User: The target is a Streptomyces protein of peptidase inhibitor family I36, possibly a single domain of it, and the binder is a 68-residue minibinder.

Target: MKHSEPMRSALFAGVLVLAALATTQTAQAAPSSTNATCPSNAICLWTGVSYSGAQYNWTGGYKDLPAAWRDHSYSFIANRSGAFIDWSGGQKTCRSVSKGHYAARYDTGFGKKIDAVGDNC

Starting binder: GEDDFDGVGYMKSAAQIVEIGLAMYRNNKGLSPEEVREMVKSMLKNLSASSAPVVLKELERLLAEEEE

Folding the sequences together gives this model.
Amino acid sequence: MKHSEPMRSALFAGVLVLAALATTQTAQAAPSSTNATCPSNAICLWTGVSYSGAQYNWTGGYKDLPAAWRDHSYSFIANRSGAFIDWSGGQKTCRSVSKGHYAARYDTGFGKKIDAVGDNC
Amino acid sequence: GEDDFDGVGYMKSAAQIVEIGLAMYRNNKGLSPEEVREMVKSMLKNLSASSAPVVLKELERLLAEEEE
């Protein structure tokens, strides 16, 4: 039987765990909250009304929104078409979004429900 | 239809787009005039026909007034 010190070998795995912990440290750096623009190929969503708060830029493909924007996308600018998607109770509700649509106050509409963005419904 | 998107508008004119840009500037304290200009420039591409240089020059003037 080996010694009762197997934890020393776990330090090698612990180094890998530290790498995983480093990924948790970057959890807050996700969205383009600094020097953000709303490019001509994007739909941009804000956590606050009137384009305030944190900004998320979506440029295509199905994406689950980062947590801060889920059920909390209170204004948006659509410089391209797309769709806003709510997944609730196993049910999909979808709103088509046209290029040129916008909302300064989306907190009374679908912005309280949105979970994902996609190219179309 | 459109009743389901309460508060949703459509960009019909350069004046609306400039007002959107001014609202962005007023509500985002870290947003520079240059960043607002770029956001408005991108939104102007939603119009069928626009005179972006003229509109952007007017925006620049309005942003300078907001800094007072």

What is the site like?

Advisor: It includes a strand edge at target Gly100 to Tyr102, a hydrophobic patch around target Trp46, Tyr51 and Ile77, and a loop around target Thr37. The binder lays a loop along the strand and rests its first two helices on the remainder. None of these binders has been made or tested, so all structures and outcomes are predictions. Each design is compared with the baseline, the best one so far.

User: What do Gly9→Arg, Ala23→Thr, Val40→Ala and Ser42→Asp do to the binder?

Advisor: Gly9 pairs backbones with target Tyr102, Ala23 touches target Tyr51, Ser42 hydrogen-bonds to target Cys38, and Val40 has no steady partner. The result is a predicted gain and becomes the baseline. Arg9 keeps the backbone bond and also lies against Tyr102, while Thr23 reaches target Ser50. That added packing may outweigh the bond lost at Asp42, though no substitution is isolated.

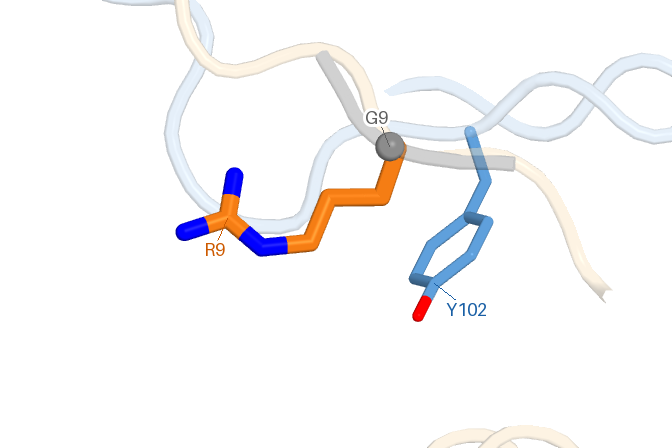
Gly9→Arg beside target Tyr102, with the old side chain gray, the new orange and the target blue. Only one of the repeated predictions is pictured each time, with dashes for its possible hydrogen bonds; the text counts only contacts that most of the models share.

User: What about Met24→Thr, Gly30→Val, Val36→Ser and Met39→Gln?

Advisor: Met24, on the first helix, sits against target Thr37, Trp46 and Tyr51. Met39 also meets Thr37, and the others only graze the target. By the model, this design is far less likely to bind. No reliable pose emerges; losing the methionines' hydrophobic packing is one plausible cause.

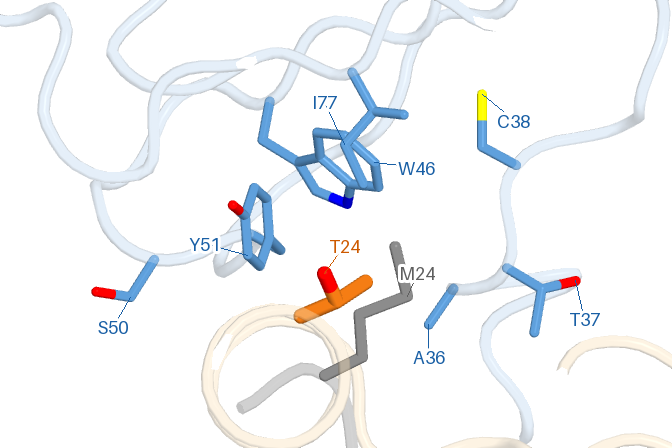
Met24→Thr overlaid on the baseline pose, near target Thr37, Trp46 and Tyr51.

User: And Asp6→Phe?

Advisor: Asp6, in the opening loop, rests on target Gly109. Predicted binding is about unchanged, so the baseline stays. The ring only brushes target Arg105, Tyr106 and Thr108, apparently finding no pocket.

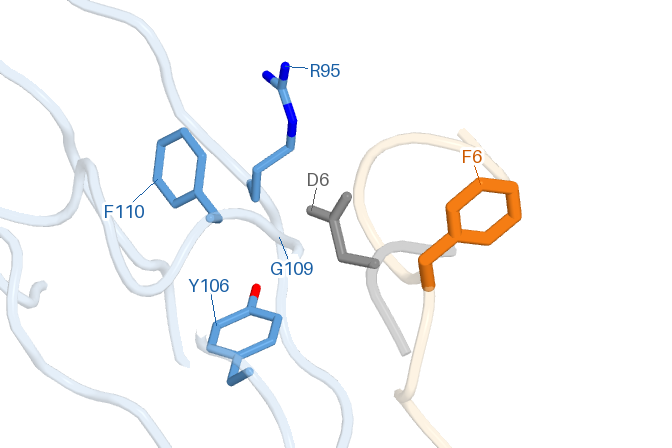
Asp6→Phe near target Tyr106 and Gly109.

User: How do Val8→Thr and Arg9→Lys fare?

Advisor: Val8 nestles among target Phe76, His101 and Tyr106, and Arg9 lies on target Tyr102. The pair brings a large predicted loss. Lys9 keeps arginine's contacts, but Thr8 loses Tyr106. Threonine swaps one of valine's methyls for a hydroxyl, which may suit these aromatic neighbours poorly, although lysine could contribute too.

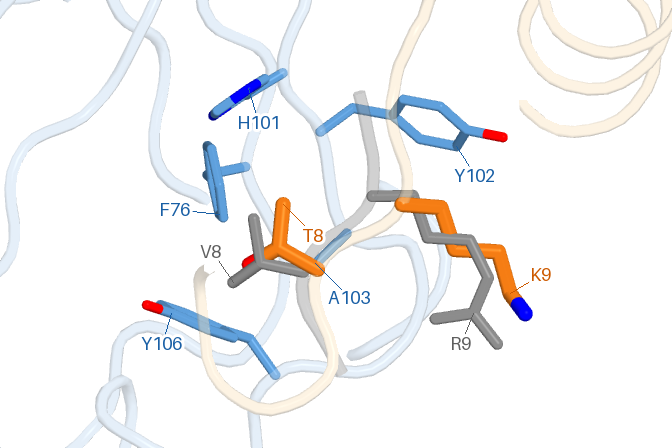
Val8→Thr and Arg9→Lys near target Phe76, Tyr102 and Tyr106, with the old binder overlaid.

User: What of Phe5→Met, Arg9→Tyr, Met11→Ile and Ile20→Tyr?

Advisor: Phe5 touches target Arg95, the other three surround target Tyr102, and Met11 also pairs backbones with target Gly100. The model finds binding much less likely and cannot place the binder with confidence. Two new rings and a branched residue may crowd the strand edge.

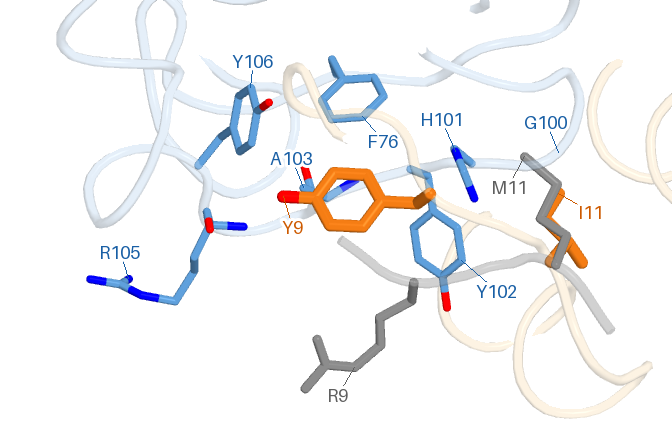
Met11→Ile and Arg9→Tyr overlaid on the baseline pose, along target Gly100 to Ala103.

User: And Asn28→Ala alone?

Advisor: Asn28, just past the first helix, touches target Ala36 and hydrogen-bonds to the backbone of target Tyr51. The predicted loss is large, leaving no dependable pose. Alanine's methyl cannot form that bond, which suggests it is an anchor.

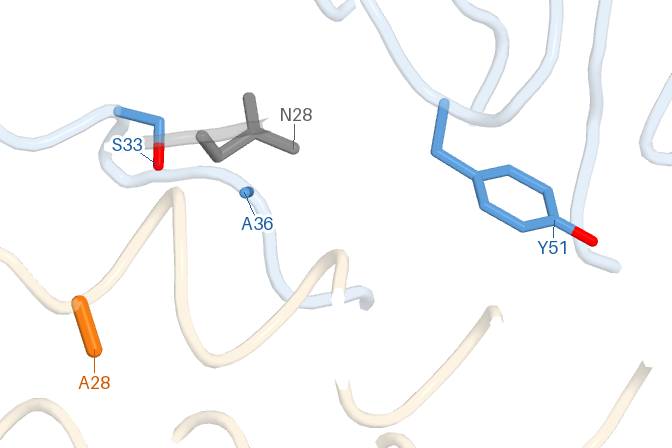
Asn28→Ala overlaid on the baseline pose, near target Ala36 and Tyr51.

User: What does Glu35→Lys do?

Advisor: Glu35, on the second helix, skims target Thr37. This design is more likely to bind, by the model, and becomes the baseline. Lys35 only grazes target Asn35 and Thr37, while binder Leu31 gains packing on that asparagine. Removing the negative charge may help, but the contacts explain little.

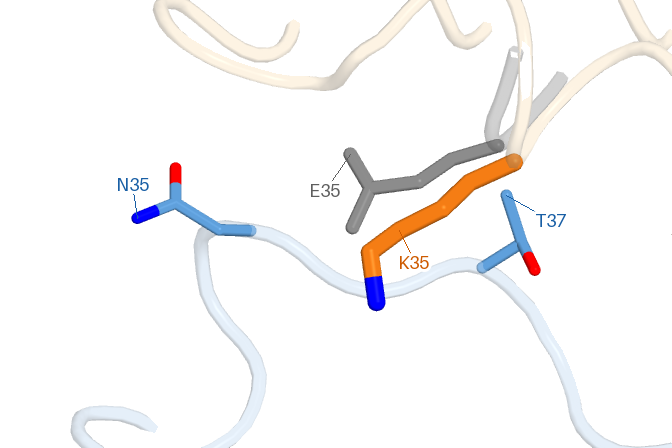
Glu35→Lys beside target Asn35 and Thr37.

User: Then Lys35→Gln with Met43→Gln?

Advisor: Lys35 skims the target loop, and Met43 leans on target Ile77. The prediction is about level, and neither is kept. Gln35 makes the same light contacts, while Gln43 hydrogen-bonds to target Asn79, perhaps offsetting the lost hydrophobic contact.

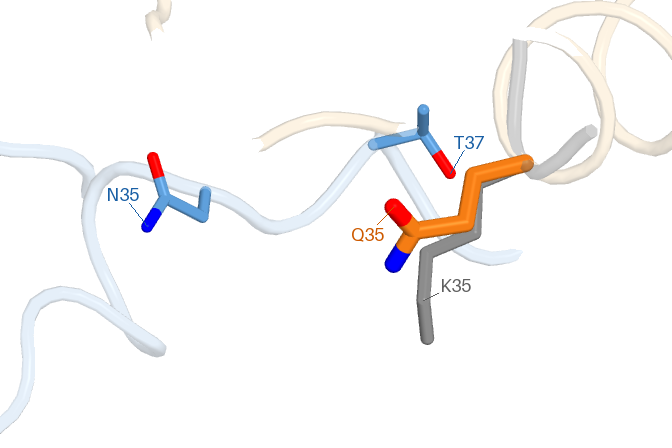
Lys35→Gln beside target Asn35 and Thr37.

User: How about Leu31→Lys and Asn46→Phe?

Advisor: Leu31, between the helices, covers target Asn35, Ala36 and Thr37, and Asn46 hydrogen-bonds to target Lys99. A large predicted loss follows, and the pose shifts. Lys31 has no lasting contact, while Phe46 rests on target Ser40 and Lys99 without the bond. Either lost interaction could be responsible.

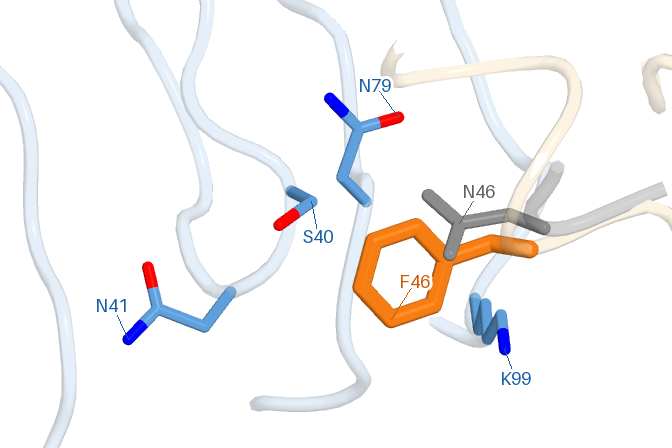
Asn46→Phe near target Ser40 and Lys99, with the old binder overlaid.

User: What happens with Val8→Thr, Arg9→Val, Lys35→Arg and Met43→Thr?

Advisor: Val8 sits in the aromatic cluster, Arg9 on target Tyr102, Lys35 near target Thr37, and Met43 on target Ile77. Binding is far less likely, by the model, and the pose is uncertain. Thr8 again accompanies a large loss, which casts suspicion on it without isolating it.

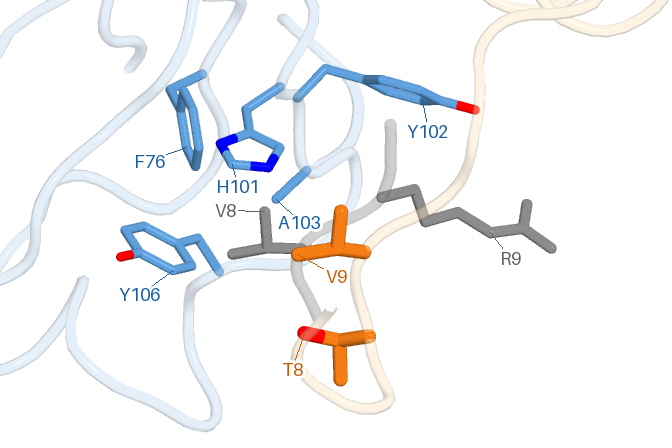
Val8→Thr and Arg9→Val overlaid on the baseline pose, near target Phe76 and Tyr102.

User: And Gly30→Asn?

Advisor: Gly30, in the connecting loop, lightly touches target Asn35. This is a predicted loss. Asn30 grazes target Thr34, while binder Met24 and Leu31 both lose target Thr37. Glycine may allow a backbone turn that seats those residues.

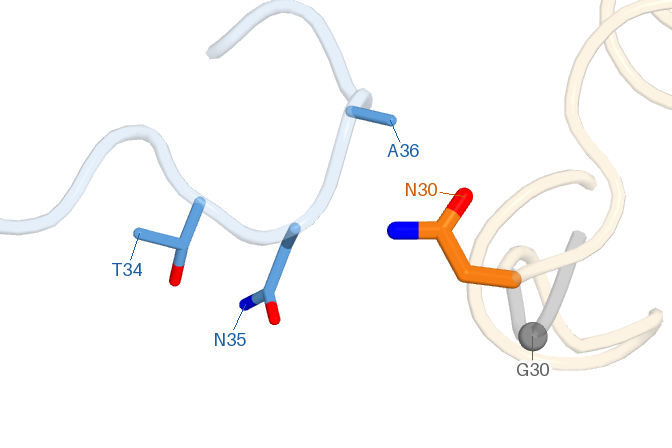
Gly30→Asn near target Thr34, Asn35 and Ala36.

User: What about Gly7→Lys and Lys35→Asn?

Advisor: Gly7 brushes target Tyr102, Ala103 and Arg105, and Lys35 brushes target Asn35 and Thr37. The model rates this design less likely to bind. The contacts are unchanged and do not explain why.

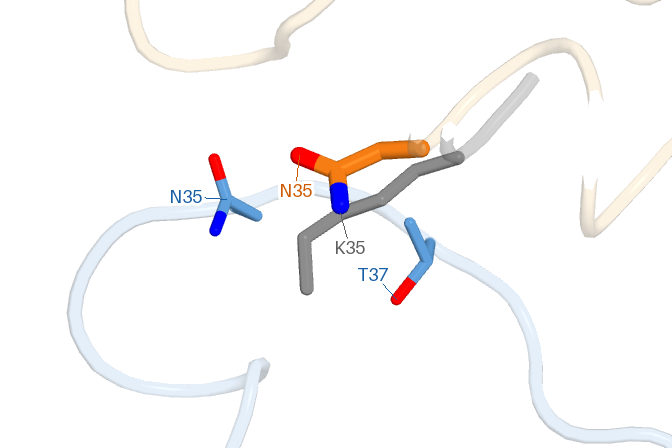
Lys35→Asn beside target Asn35 and Thr37.

User: And Ile20→Thr with Gly30→Asn?

Advisor: Ile20, on the first helix, presses on target Tyr102, and Gly30 skims target Asn35. Together they give a predicted loss. Thr20 meets target Tyr51 instead, binder Met11 loses packing on target Gly100, and Asn30 gains a backbone hydrogen bond to target Asn35. Since Asn30 is unfavorable alone, threonine's share is unclear.

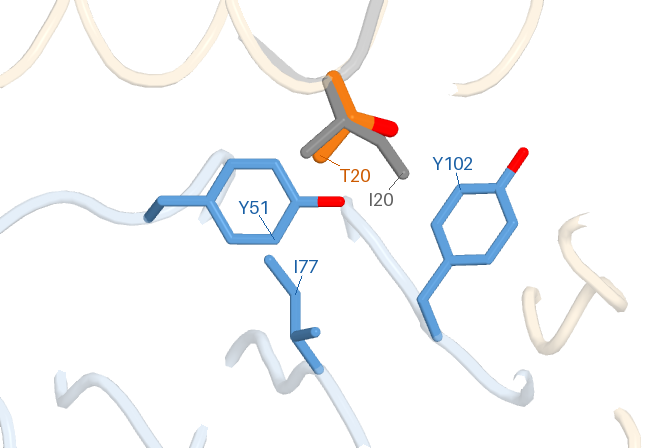
Ile20→Thr near target Tyr51 and Tyr102, with the old binder overlaid.

User: What does Asn27→His do?

Advisor: Asn27, ending the first helix, hydrogen-bonds to the backbone of target Ser50 and touches target Ser52. The predicted loss is large. His27 rests on Ser50 without the bond, the pose shifts, and binder Met24 loses target Thr37 and Trp46. In this baseline, the ring may unseat the helix.

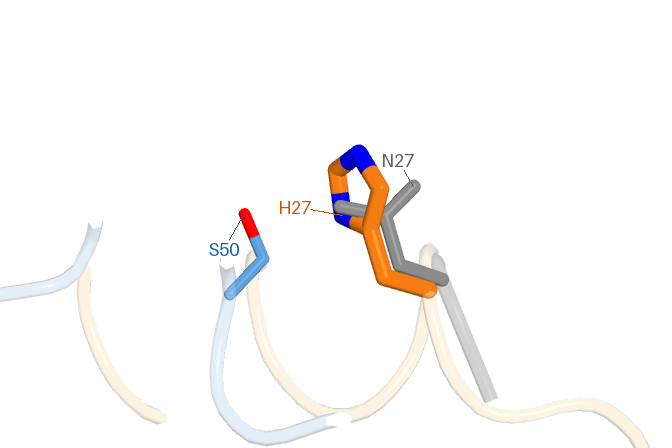
Asn27→His beside target Ser50, with the old binder overlaid.

User: How do Ala14→Pro and Ala49→Glu fare?

Advisor: Neither Ala14, early in the first helix, nor Ala49, in a loop, has a steady target contact. The design is a predicted gain and becomes the baseline. The new residues make no steady contact either. Proline might stabilize the start of the helix, but that is conjecture.

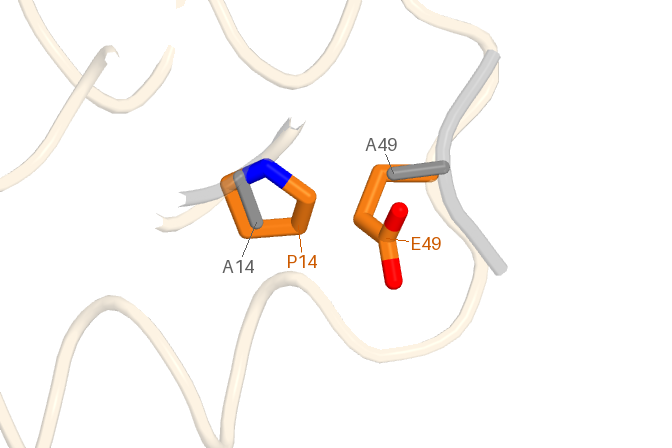
Ala14→Pro and Ala49→Glu, with no target residue close enough to draw.

User: What of Gln16→Asp and Ala52→Gln?

Advisor: Gln16 lies against target Tyr102 and hydrogen-bonds to it, while Ala52, on the third helix, has no regular partner. By the model, binding becomes less likely. The shorter Asp16 hardly reaches Tyr102, binder Asn27 loses its bond to target Ser50, and binder Met24 leaves target Thr37. A looser first helix may be the cause.

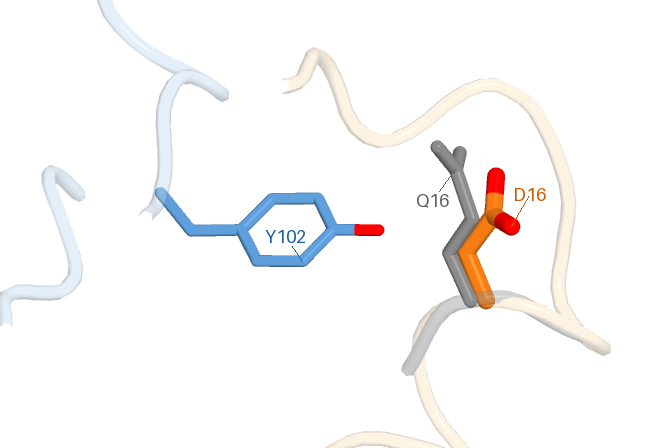
Gln16→Asp beside target Tyr102, with the old binder overlaid.

User: And Gln16→Asp with Tyr10→Ser?

Advisor: Gln16 holds target Tyr102, and Tyr10 covers target Gly100 and His101. There is no clear predicted change, so the baseline stands. Asp16 again hardly reaches, but Ser10 hydrogen-bonds to His101 and binder Asp6 forms a salt bridge with target Arg95, possibly compensating.

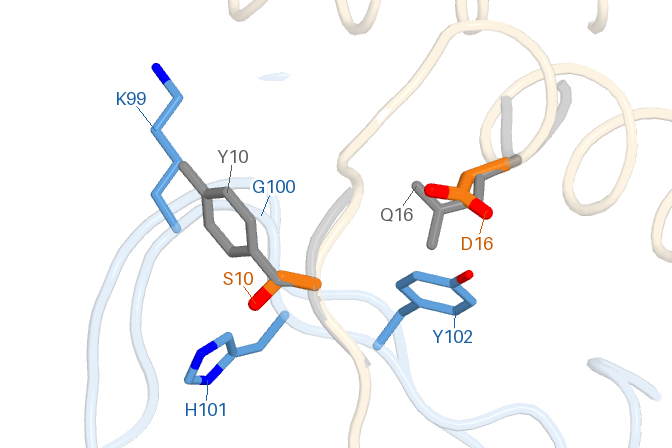
Tyr10→Ser and Gln16→Asp along target Lys99 to Tyr102.

User: What about Asn27→His with Arg37→Leu?

Advisor: Asn27 bonds to target Ser50, while Arg37, on the second helix, has no steady contact. The design is about as likely to bind, by the model, and is not kept. His27 again touches Ser50 without the bond. Leu37, or the inherited Pro14 and Glu49, may make histidine tolerable here, though none steadily touches the target.

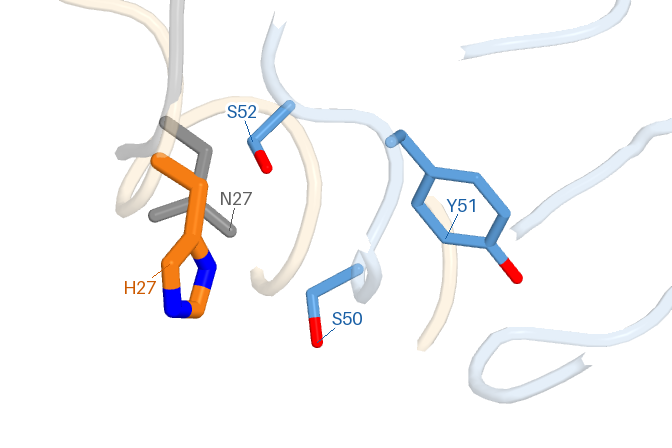
Asn27→His near target Ser50, Tyr51 and Ser52.

User: And Glu2→Asn, Tyr10→His, Asn28→Tyr and Lys29→Asn?

Advisor: Glu2 has no steady partner, Tyr10 covers target Gly100 and His101, Asn28 bonds to target Tyr51, and Lys29 grazes target Thr34. The outcome is a large predicted loss. His10 keeps its packing, but Tyr28 and Asn29 disengage, and binder Met24 and Leu31 lose target Thr37. The missing Asn28 bond is a likely contributor, given the alanine result.

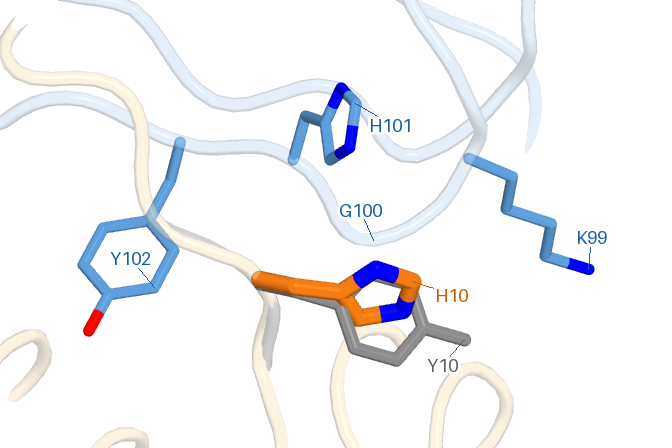
Tyr10→His near target Gly100 and His101.

User: Which design is best overall?

Advisor: The one carrying Gly9→Arg, Ala14→Pro, Ala23→Thr, Glu35→Lys, Val40→Ala, Ser42→Asp and Ala49→Glu. By the model, it is far more likely to bind than the start, and its interface is confidently predicted.

Its sequence: GEDDFDGVRYMKSPAQIVEIGLTMYRNNKGLSPEKVREMAKDMLKNLSESSAPVVLKELERLLAEEEE

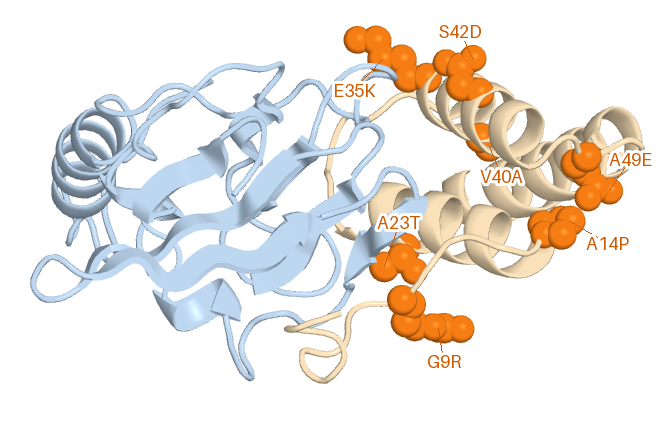
The final complex, target pale blue and binder pale orange, with side chains changed from the start as orange spheres.

User: What does this target want from a binder?

Advisor: The predictions favor a loop whose backbone, at binder Arg9 and Met11, pairs with target Tyr102 and Gly100. They favor hydrophobic side chains against the target's aromatics: Val8 at target Phe76 and Tyr106, Met11 and Ile20 at target Tyr102, and Met24 at target Trp46 and Tyr51. Binder Gln16 and Thr23 add to that packing, while Leu31 and Met39 cover the loop around target Thr37.

Among the binder's polar residues, Asn28 has the clearest support, with its amide reaching the backbone of target Tyr51. Asparagine is also the safer choice at binder position 27, glycine is preferred to asparagine at 30, and lysine to glutamate at 35. The predictions discourage replacing Asn28, crowding the strand edge, or making binder positions 8, 24 and 31 polar, though the evidence on crowding and polarity comes only from combined substitutions.